An antibody Fv against the fission yeast protein C338.12

The surface this binder covers on uncharacterized protein C338.12, from Schizosaccharomyces pombe, is formed mostly by two helical stretches and the loops beside them. One stretch presents a lysine and an aspartate a turn apart, the other offers alanines and a second aspartate, and both contribute to a small nonpolar patch. The structures described here, like every gain, loss and neutral effect, are computational estimates rather than measurements.

Target sequence: MSQKSYIVQLKDSVDPASMDKIKSDLEASGAKIGHTYDTVFKGFSVSLPENAVDALSAHPEIQHFEPDQEMHTMKKD

Starting Fv: VH: QVQLVQSGAEVKKPGASVKVSCKAFGYTFTSSRIHWVRQAPGQGLEWVGWIDASDGKTNYAQKFQGRVTMTRDTSISTAYMELSRLRSDDTAVYYCARSRGILLYLDIWGQGTMVTVSS VL: DIQMTQSPSSVSASVGDRVTIACRASESVKTLLNWYQQRPGKAPQLLIYAASTLHSGVPSRFSGSGSGTDFTLTINSLQPEDFATYYCQQSNWYPSTFGGGTKLEIK

This is the structural model for those sequences.
């Protein structure tokens, strides 16, 4: 399954236990969690199977997500 | 073997309450959400809601809000659905079913519990 | 609530036929659409999730397609065990909703 990379922003109300639950749910769907952000916003980077991407938009605790462009600019091949 | 086993059939009068149980076997119960879906005789499927077995959070269809309560006991890997102020149109088979992850598809279903509401 | 409309409500077919069942959502559900099979007197069983992903153990004669509002379930080369009722379910919007079902009968 093709993996796509995203930066995910969670709602400000999400506590650490809820963030861990969201990460675990994503991993159960085949995701790999990358860096966790908690200074400017709450969130993380993630790569996940293409058939699961729409579920990010349906998730009630996810505020926003966007393609992870930083990873693409570092690759030459 | 992964399965969900539900409590037996119930006959109730209008105005009463019913509590149906759903015991999980063969997998880590707290890794899942347990959904409840009902089916009136000869009719289609209707989603009632889910409970997250890990933290007990719930999501109810608004139609049932105020009449349904979903709980779970992680020590015995069991989910419960209680429906109150029963009326005749609550007569249905009530299924529990499991989802895992962020894709909310129902990969394992219980055998169903018939709840009959009659005067 | 999102209305899920299945068509046809019933279909008669023979062993070996190809059957296509349609499911239409009243608003976009993206790819968050699942298909279930229910044999008489039994619980539903998952066939397909995320519009086109075949659940483990489901025969390859089943396939799903579509996105947005229009979806199809296709059964190639019907077998005797495929005569059942089929339901679609959207999981993009709360409450999750099912289609009215399509009863597949032997001719």
């Amino acid at each position: 399954m093709s993996q796509k990379s995203y930066i995910v922003q969670l709602k400000d109300s999400v506590d650490p236990a809820s963030m861990d639950k969201i990460k675990s749910d994503l991993e159960a769907s085949g995701a790999k969690i990358g860096h966790t952000y908690d200074t400017v916003f709450k969130g993380f980077s993630v790569s996940l199977p293409e058939n699961a991407v729409d579920a990010l938009s349906a998730h009630p605790e996810i505020q926003h997500f966007e393609p992870d462009q930083e990873m693409h600019t570092m690759k030459k091949d | 073997q992964v399965q969900l086993v539900q409590s037996g059939a119930e006959v109730k009068k209008p105005g009463a309450s019913v509590k149906v149980s759903c015991k999980a076997f063969g997998y880590t119960f707290t890794s899942s959400r347990i959904h409840w879906v009902r089916q009136a005789p000869g009719q289609g499927l209707e989603w009632v809601g889910w409970i997250d077995a890990s933290d007990g959070k719930t999501n109810y269809a608004q139609k049932f809000q105020g009449r349904v309560t979903m709980t779970r006991d992680t020590s015995i890997s069991t989910a419960y659905m209680e429906l109150s102020r029963l009326r005749s149109d609550d007569t249905a088979v009530y299924y529990c079913a499991r989802s895992r992850g962020i894709l909310l598809y129902l990969d394992i279903w219980g055998q169903g519990t018939m709840v009959t509401v009659s005067s | 609530d999102i209305q899920m409309t299945q068509s046809p409500s019933s279909v008669s077919a023979s062993v070996g036929d190809r059957v296509t069942i349609a499911c239409r959502a009243s608003e976009s559900v993206k790819t968050l659409l699942n298909w279930y099979q229910q044999r008489p007197g039994k619980a539903p069983q998952l066939l397909i999730y995320a519009a086109s992903t075949l659940h483990s153990g489901v025969p390859s004669r089943f396939s799903g397609s579509g996105s947005g509002t229009d979806f199809t379930l296709t059964i190639n080369s019907l077998q005797p065990e495929d005569f059942a009722t089929y339901y679609c379910q959207q999981s993009n919007w709360y409450p999750s909703t099912f289609g009215g079902g399509t009863k597949l009968e032997i001719k």

Binder residues carry H: for the heavy chain or L: for the light chain, and target residues have no prefix. Numbering runs sequentially along each chain and follows no antibody scheme.

The first trial makes the change H:I102V in CDR-H3. The isoleucine lies against D25, L26 and A55 and has a backbone hydrogen bond to S29, so it spans both helices. The change sharply decreases predicted affinity, and the starting design remains the current lead. The valine variant has no reliable docking arrangement, so its contacts can't be read. Since only one carbon is lost, I suspect the patch needs the full reach of isoleucine.

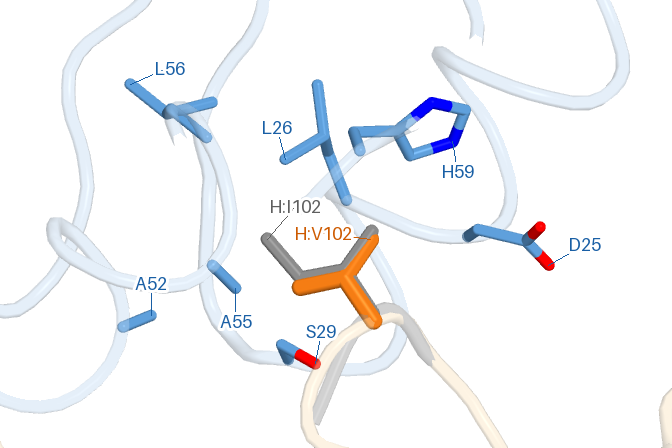
H:I102V beside target D25, L26, S29 and A55, with the old side chain gray, the new one orange and target residues blue. Dashes in these pictures mark polar contacts in a single prediction; the text goes by what most predictions agree on, which may be fewer bonds.

Next comes H:R33H in CDR-H1, where arginine forms a salt bridge with D25 but also sits near the positive charge of K21. I'd call this neutral for predicted binding, and the arginine stays. Histidine only grazes those two residues. Losing an attraction and a repulsion together may roughly cancel out.

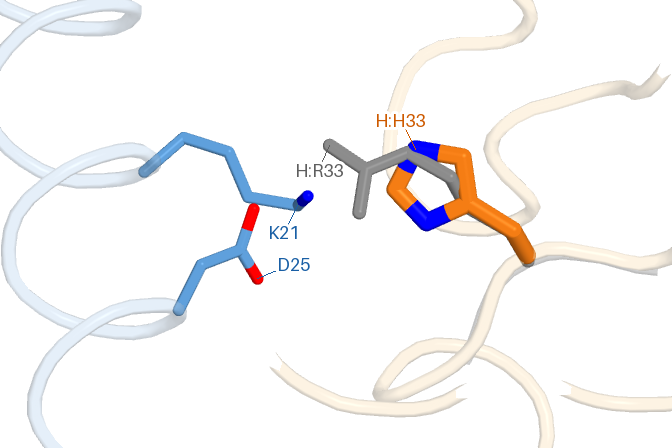
H:R33H with target K21 and D25.

H:R33K replaces the same arginine, beside K21 and D25, with a different positive residue. This binder about matches the current lead in modelled binding and is not kept. Lysine reproduces both the salt bridge and the like-charge encounter, which probably explains the tie. Nearby, H:I102 trades its packing against D25 for a backbone hydrogen bond and also touches H59.

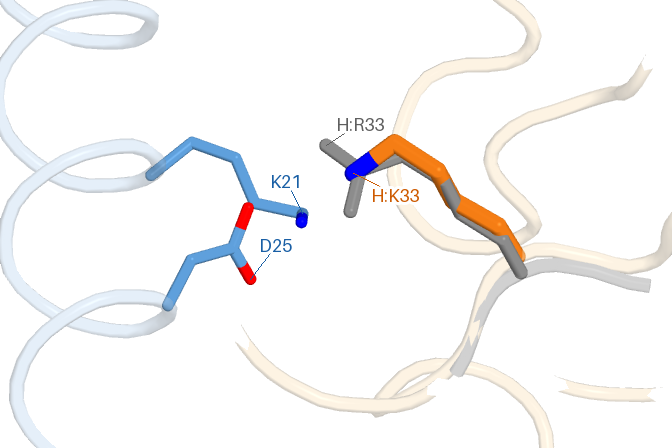
H:R33K with target K21 and D25.

In CDR-H2, H:D55Y replaces an aspartate that has no consistent contact with the target. The change increases predicted affinity and becomes part of the current lead. The tyrosine rests against K21. A lysine has a long hydrocarbon stem, and covering it with a ring plausibly adds useful packing at an otherwise idle position.

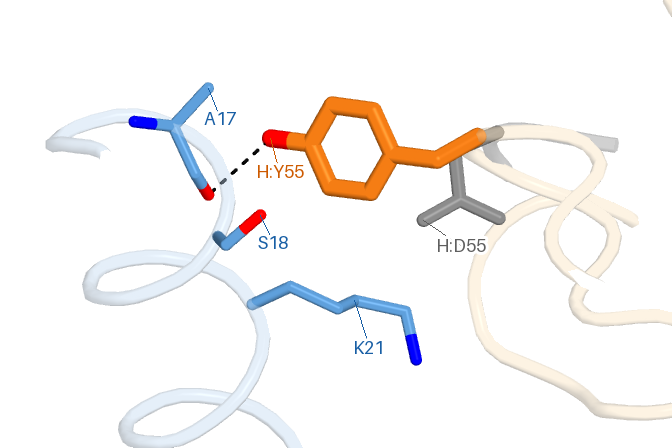
H:D55Y with target A17, S18 and K21.

Back in CDR-H3, H:L103R replaces a leucine that covers A52 and A55. I'd call it a heavy loser for predicted binding, so the leucine stays. No convincing complex emerges. The likely trouble is that two alanine methyl groups offer nothing to compensate for burying a large charged group.

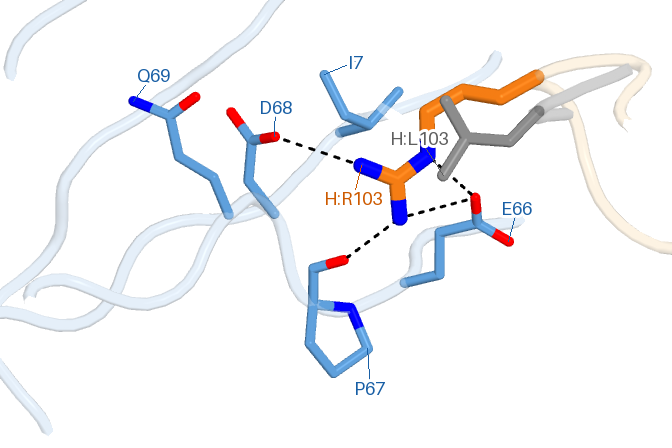
H:L103R, with the old binder laid onto the new pose, near target I7, E66, P67, D68 and Q69.

The following trial, H:D52Y, alters the CDR-H2 aspartate that pairs with K21 while lying close to the like-charged D25. The variant falls far short of the current lead in computed binding and is dropped. Its placement on the target is uncertain. Tyrosine cannot make the salt bridge and needs much more room, and either could be responsible.

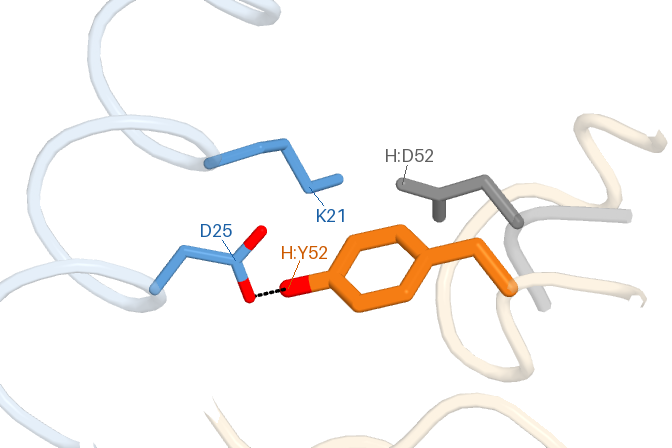
H:D52Y with target K21 and D25.

On the light chain, L:K30S shortens a CDR-L1 lysine that lies along D54 and hydrogen bonds to S57. Predicted affinity drops steeply, and the lysine is retained. There is no dependable pose to inspect, but serine is probably too short to keep those contacts, and it removes a positive charge near D54.

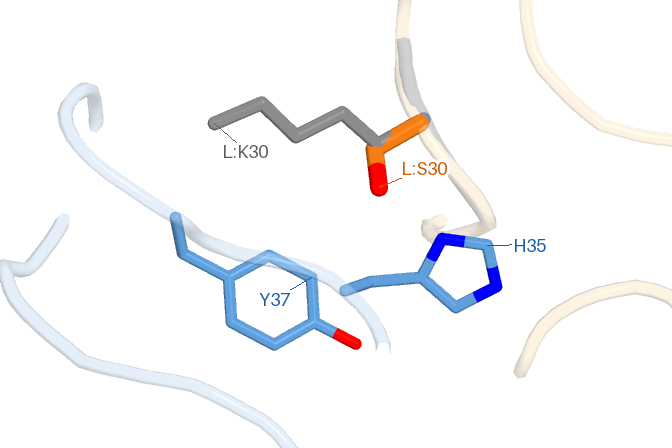
L:K30S, with the old binder laid onto the new pose, near target H35 and Y37.

H:K57T changes the CDR-H2 lysine that forms a salt bridge with E61 in a target loop. This one is a loser for predicted binding and is set aside. Threonine finds no lasting partner. H:Y55 picks up packing against S18 and hydrogen bonds to the backbone of S18 and K21, but these apparently don't repay the lost charge pair.

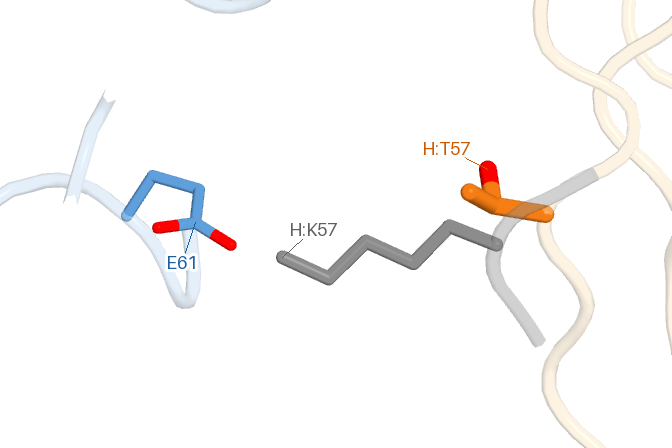
H:K57T with target E61.

With L:L32E, glutamate takes the place of a CDR-L1 leucine that sits against D54 and A55. This binder badly underperforms the current lead in modelled binding, and leucine stays. The complex has no well-defined arrangement. I would infer a double cost, with nonpolar cover lost over A55 and a negative charge brought up to D54.

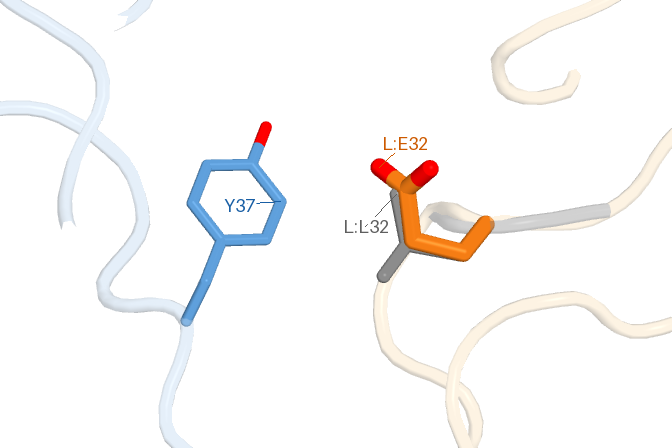
L:L32E, with the old binder laid onto the new pose, near target Y37.

H:Y55H revisits the tyrosine that leans on K21. The change leaves predicted affinity about where it was, and tyrosine is carried on. Histidine contacts both A17 and K21. Around it, H:D52 gains packing against K21, and H:K57 gains a salt bridge to D15 and a hydrogen bond to S18, while H:L103 loses A55 and L:T53 loses its hydrogen bond to N51. Either ring seems able to serve here.

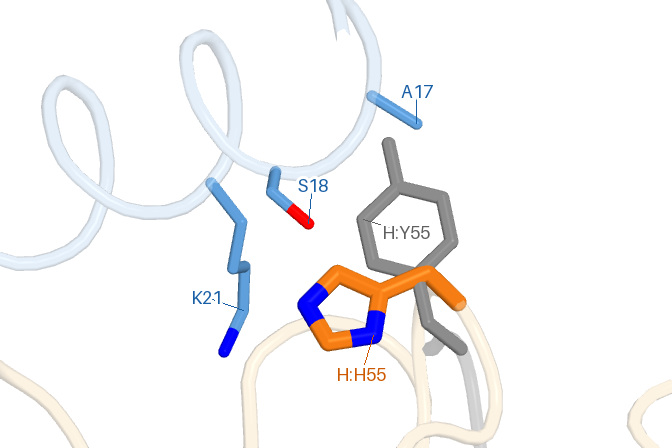
H:Y55H with target A17, S18 and K21.

In CDR-L3, L:S91T adds a methyl group to a serine that only brushes A58. I'd call it a winner for predicted binding, and it joins the current lead. Threonine makes the same marginal contact, so the contacts don't explain the gain. It might steady the neighbouring loops, but that is a guess.

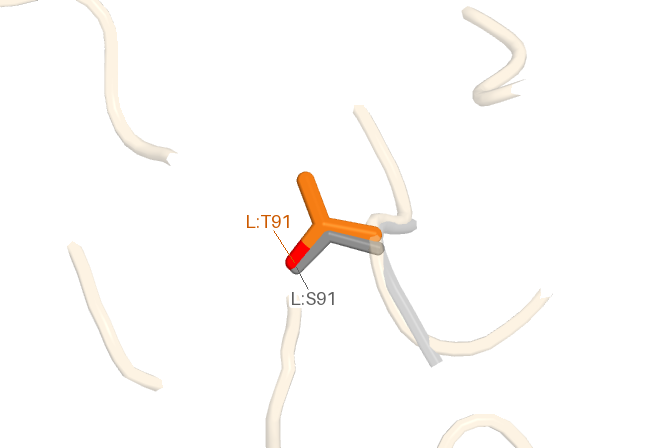
L:S91T, with no target residue close enough to be drawn.

H:R33Y returns to the arginine that pairs with D25 and crowds the charge of K21. This binder outperforms the current lead in computed binding and takes its place. Tyrosine hydrogen bonds to both K21 and D25 and rests against D25, and H:D52 is no longer close to that aspartate. A neutral hydroxyl can donate and accept, which suits adjacent opposite charges. That may be its advantage over arginine and lysine, which repel K21, and over the shorter histidine, which hardly reaches.

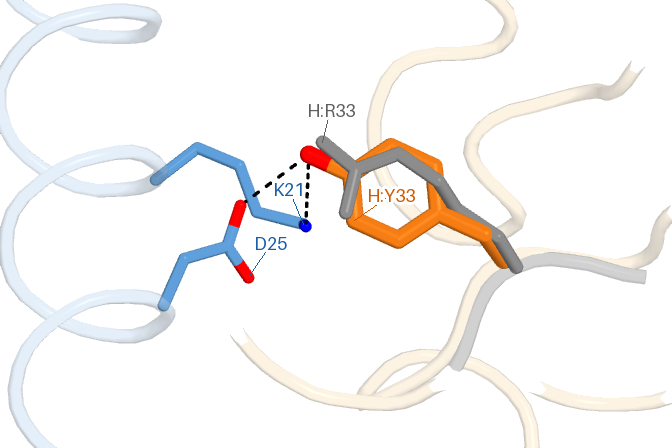
H:R33Y with target K21 and D25.

H:I102H puts a ring in place of the isoleucine, which now contacts D25, L26, S29, A55 and H59 and keeps its backbone bond to S29. The change greatly decreases expected affinity and is discarded. The variant cannot be placed with confidence. Taken with valine, this flat, polar side chain suggests that the site is particular about shape as well as nonpolar character.

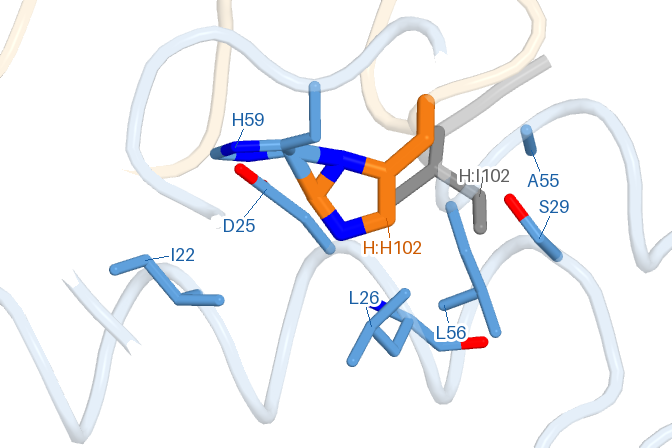
H:I102H among target residues including D25, L26, S29, A55 and H59.

L:T31K changes a CDR-L1 threonine that hydrogen bonds to D54 through both backbone and side chain. I'd call it neutral for predicted binding, and it is not adopted. Lysine keeps just the backbone bond and forms no salt bridge with D54. Elsewhere, H:Y55 gains packing and a hydrogen bond at S18, and H:L103 loses A55. The backbone bond may be what counts most at this position.

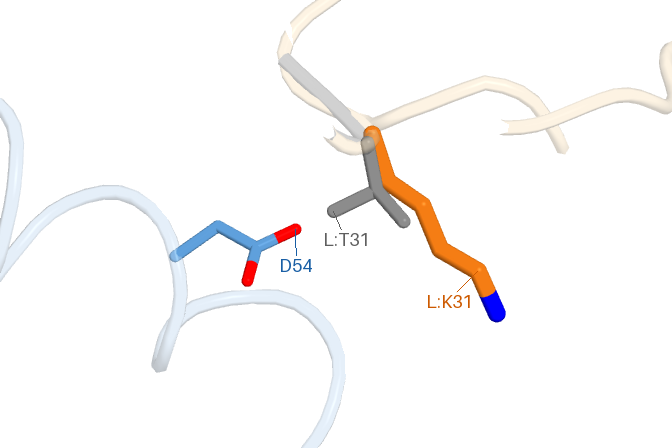
L:T31K with target D54.

L:T31N exchanges the same threonine, with its two bonds to D54, for an amide. The result is about level with the current lead in modelled binding, so threonine remains. Asparagine keeps the backbone bond, lies against D54 and hydrogen bonds to the backbone of N51, while H:S54 loses touch with K21. Again the shared backbone contact could account for the tolerance.

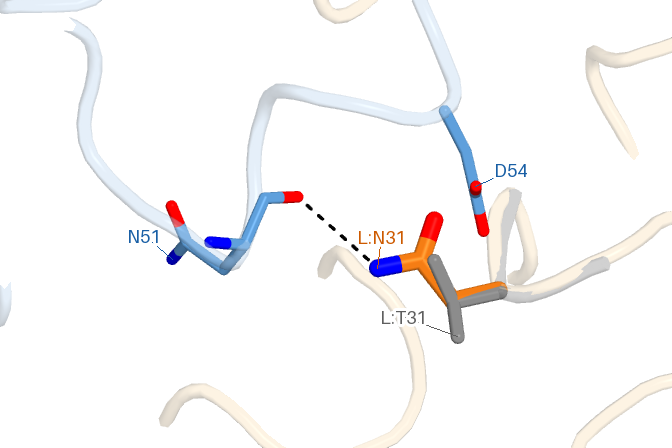
L:T31N with target N51 and D54.

H:S54R enlarges a CDR-H2 serine that sits against K21. The change decreases predicted affinity, and serine is kept. Arginine makes no stable target contact, although H:Y33 gains packing against K21 and H:Y55 a hydrogen bond to the backbone of A17. A long positive side chain probably turns away from the lysine that serine could nestle beside.

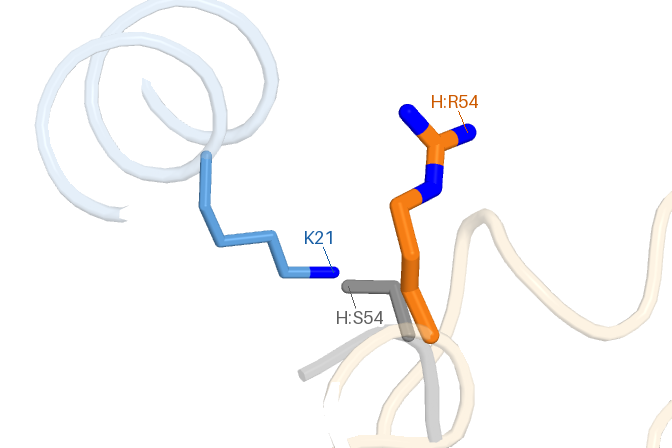
H:S54R with target K21.

The best design overall carries H:D55Y, L:S91T and H:R33Y. It is predicted to bind far better than the start, with a confidently modelled interface in which H:Y55 now hydrogen bonds to D15 and S18.

Final Fv: VH: QVQLVQSGAEVKKPGASVKVSCKAFGYTFTSSYIHWVRQAPGQGLEWVGWIDASYGKTNYAQKFQGRVTMTRDTSISTAYMELSRLRSDDTAVYYCARSRGILLYLDIWGQGTMVTVSS VL: DIQMTQSPSSVSASVGDRVTIACRASESVKTLLNWYQQRPGKAPQLLIYAASTLHSGVPSRFSGSGSGTDFTLTINSLQPEDFATYYCQQTNWYPSTFGGGTKLEIK

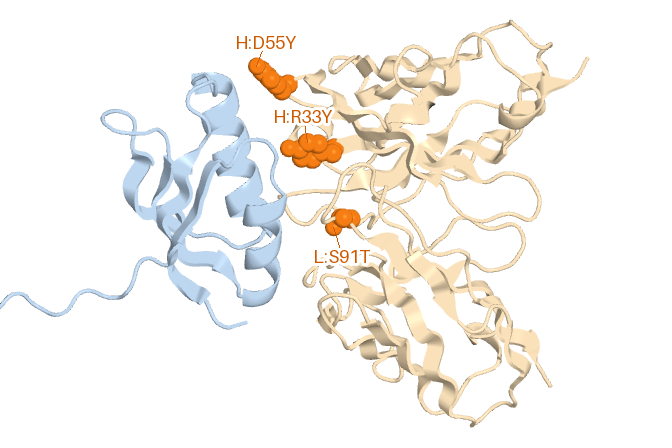
The whole final complex, with the target pale blue, the binder pale orange and the side chains of H:Y33, H:Y55 and L:T91 as orange spheres.

The predictions favor a nonpolar centre, with isoleucine at H:102 across L26 and A55 and leucines at H:103 and L:32 over the alanine-bearing helix. Around it they favor lysine at L:30 beside D54 and S57, lysine at H:57 for E61, and aspartate at H:52 for K21. The rest of the K21 and D25 region does best with tyrosine at H:33 to bridge the two charges, a ring such as tyrosine or histidine at H:55, and a small serine at H:54. Threonine is preferred at L:91 for unclear reasons, while L:31 accepts several polar side chains that keep its backbone bond to D54. The changes to avoid are a shorter or polar residue at H:102, charge at either leucine, removal of the charged side chains at H:52, H:57 or L:30, and an added positive charge beside K21.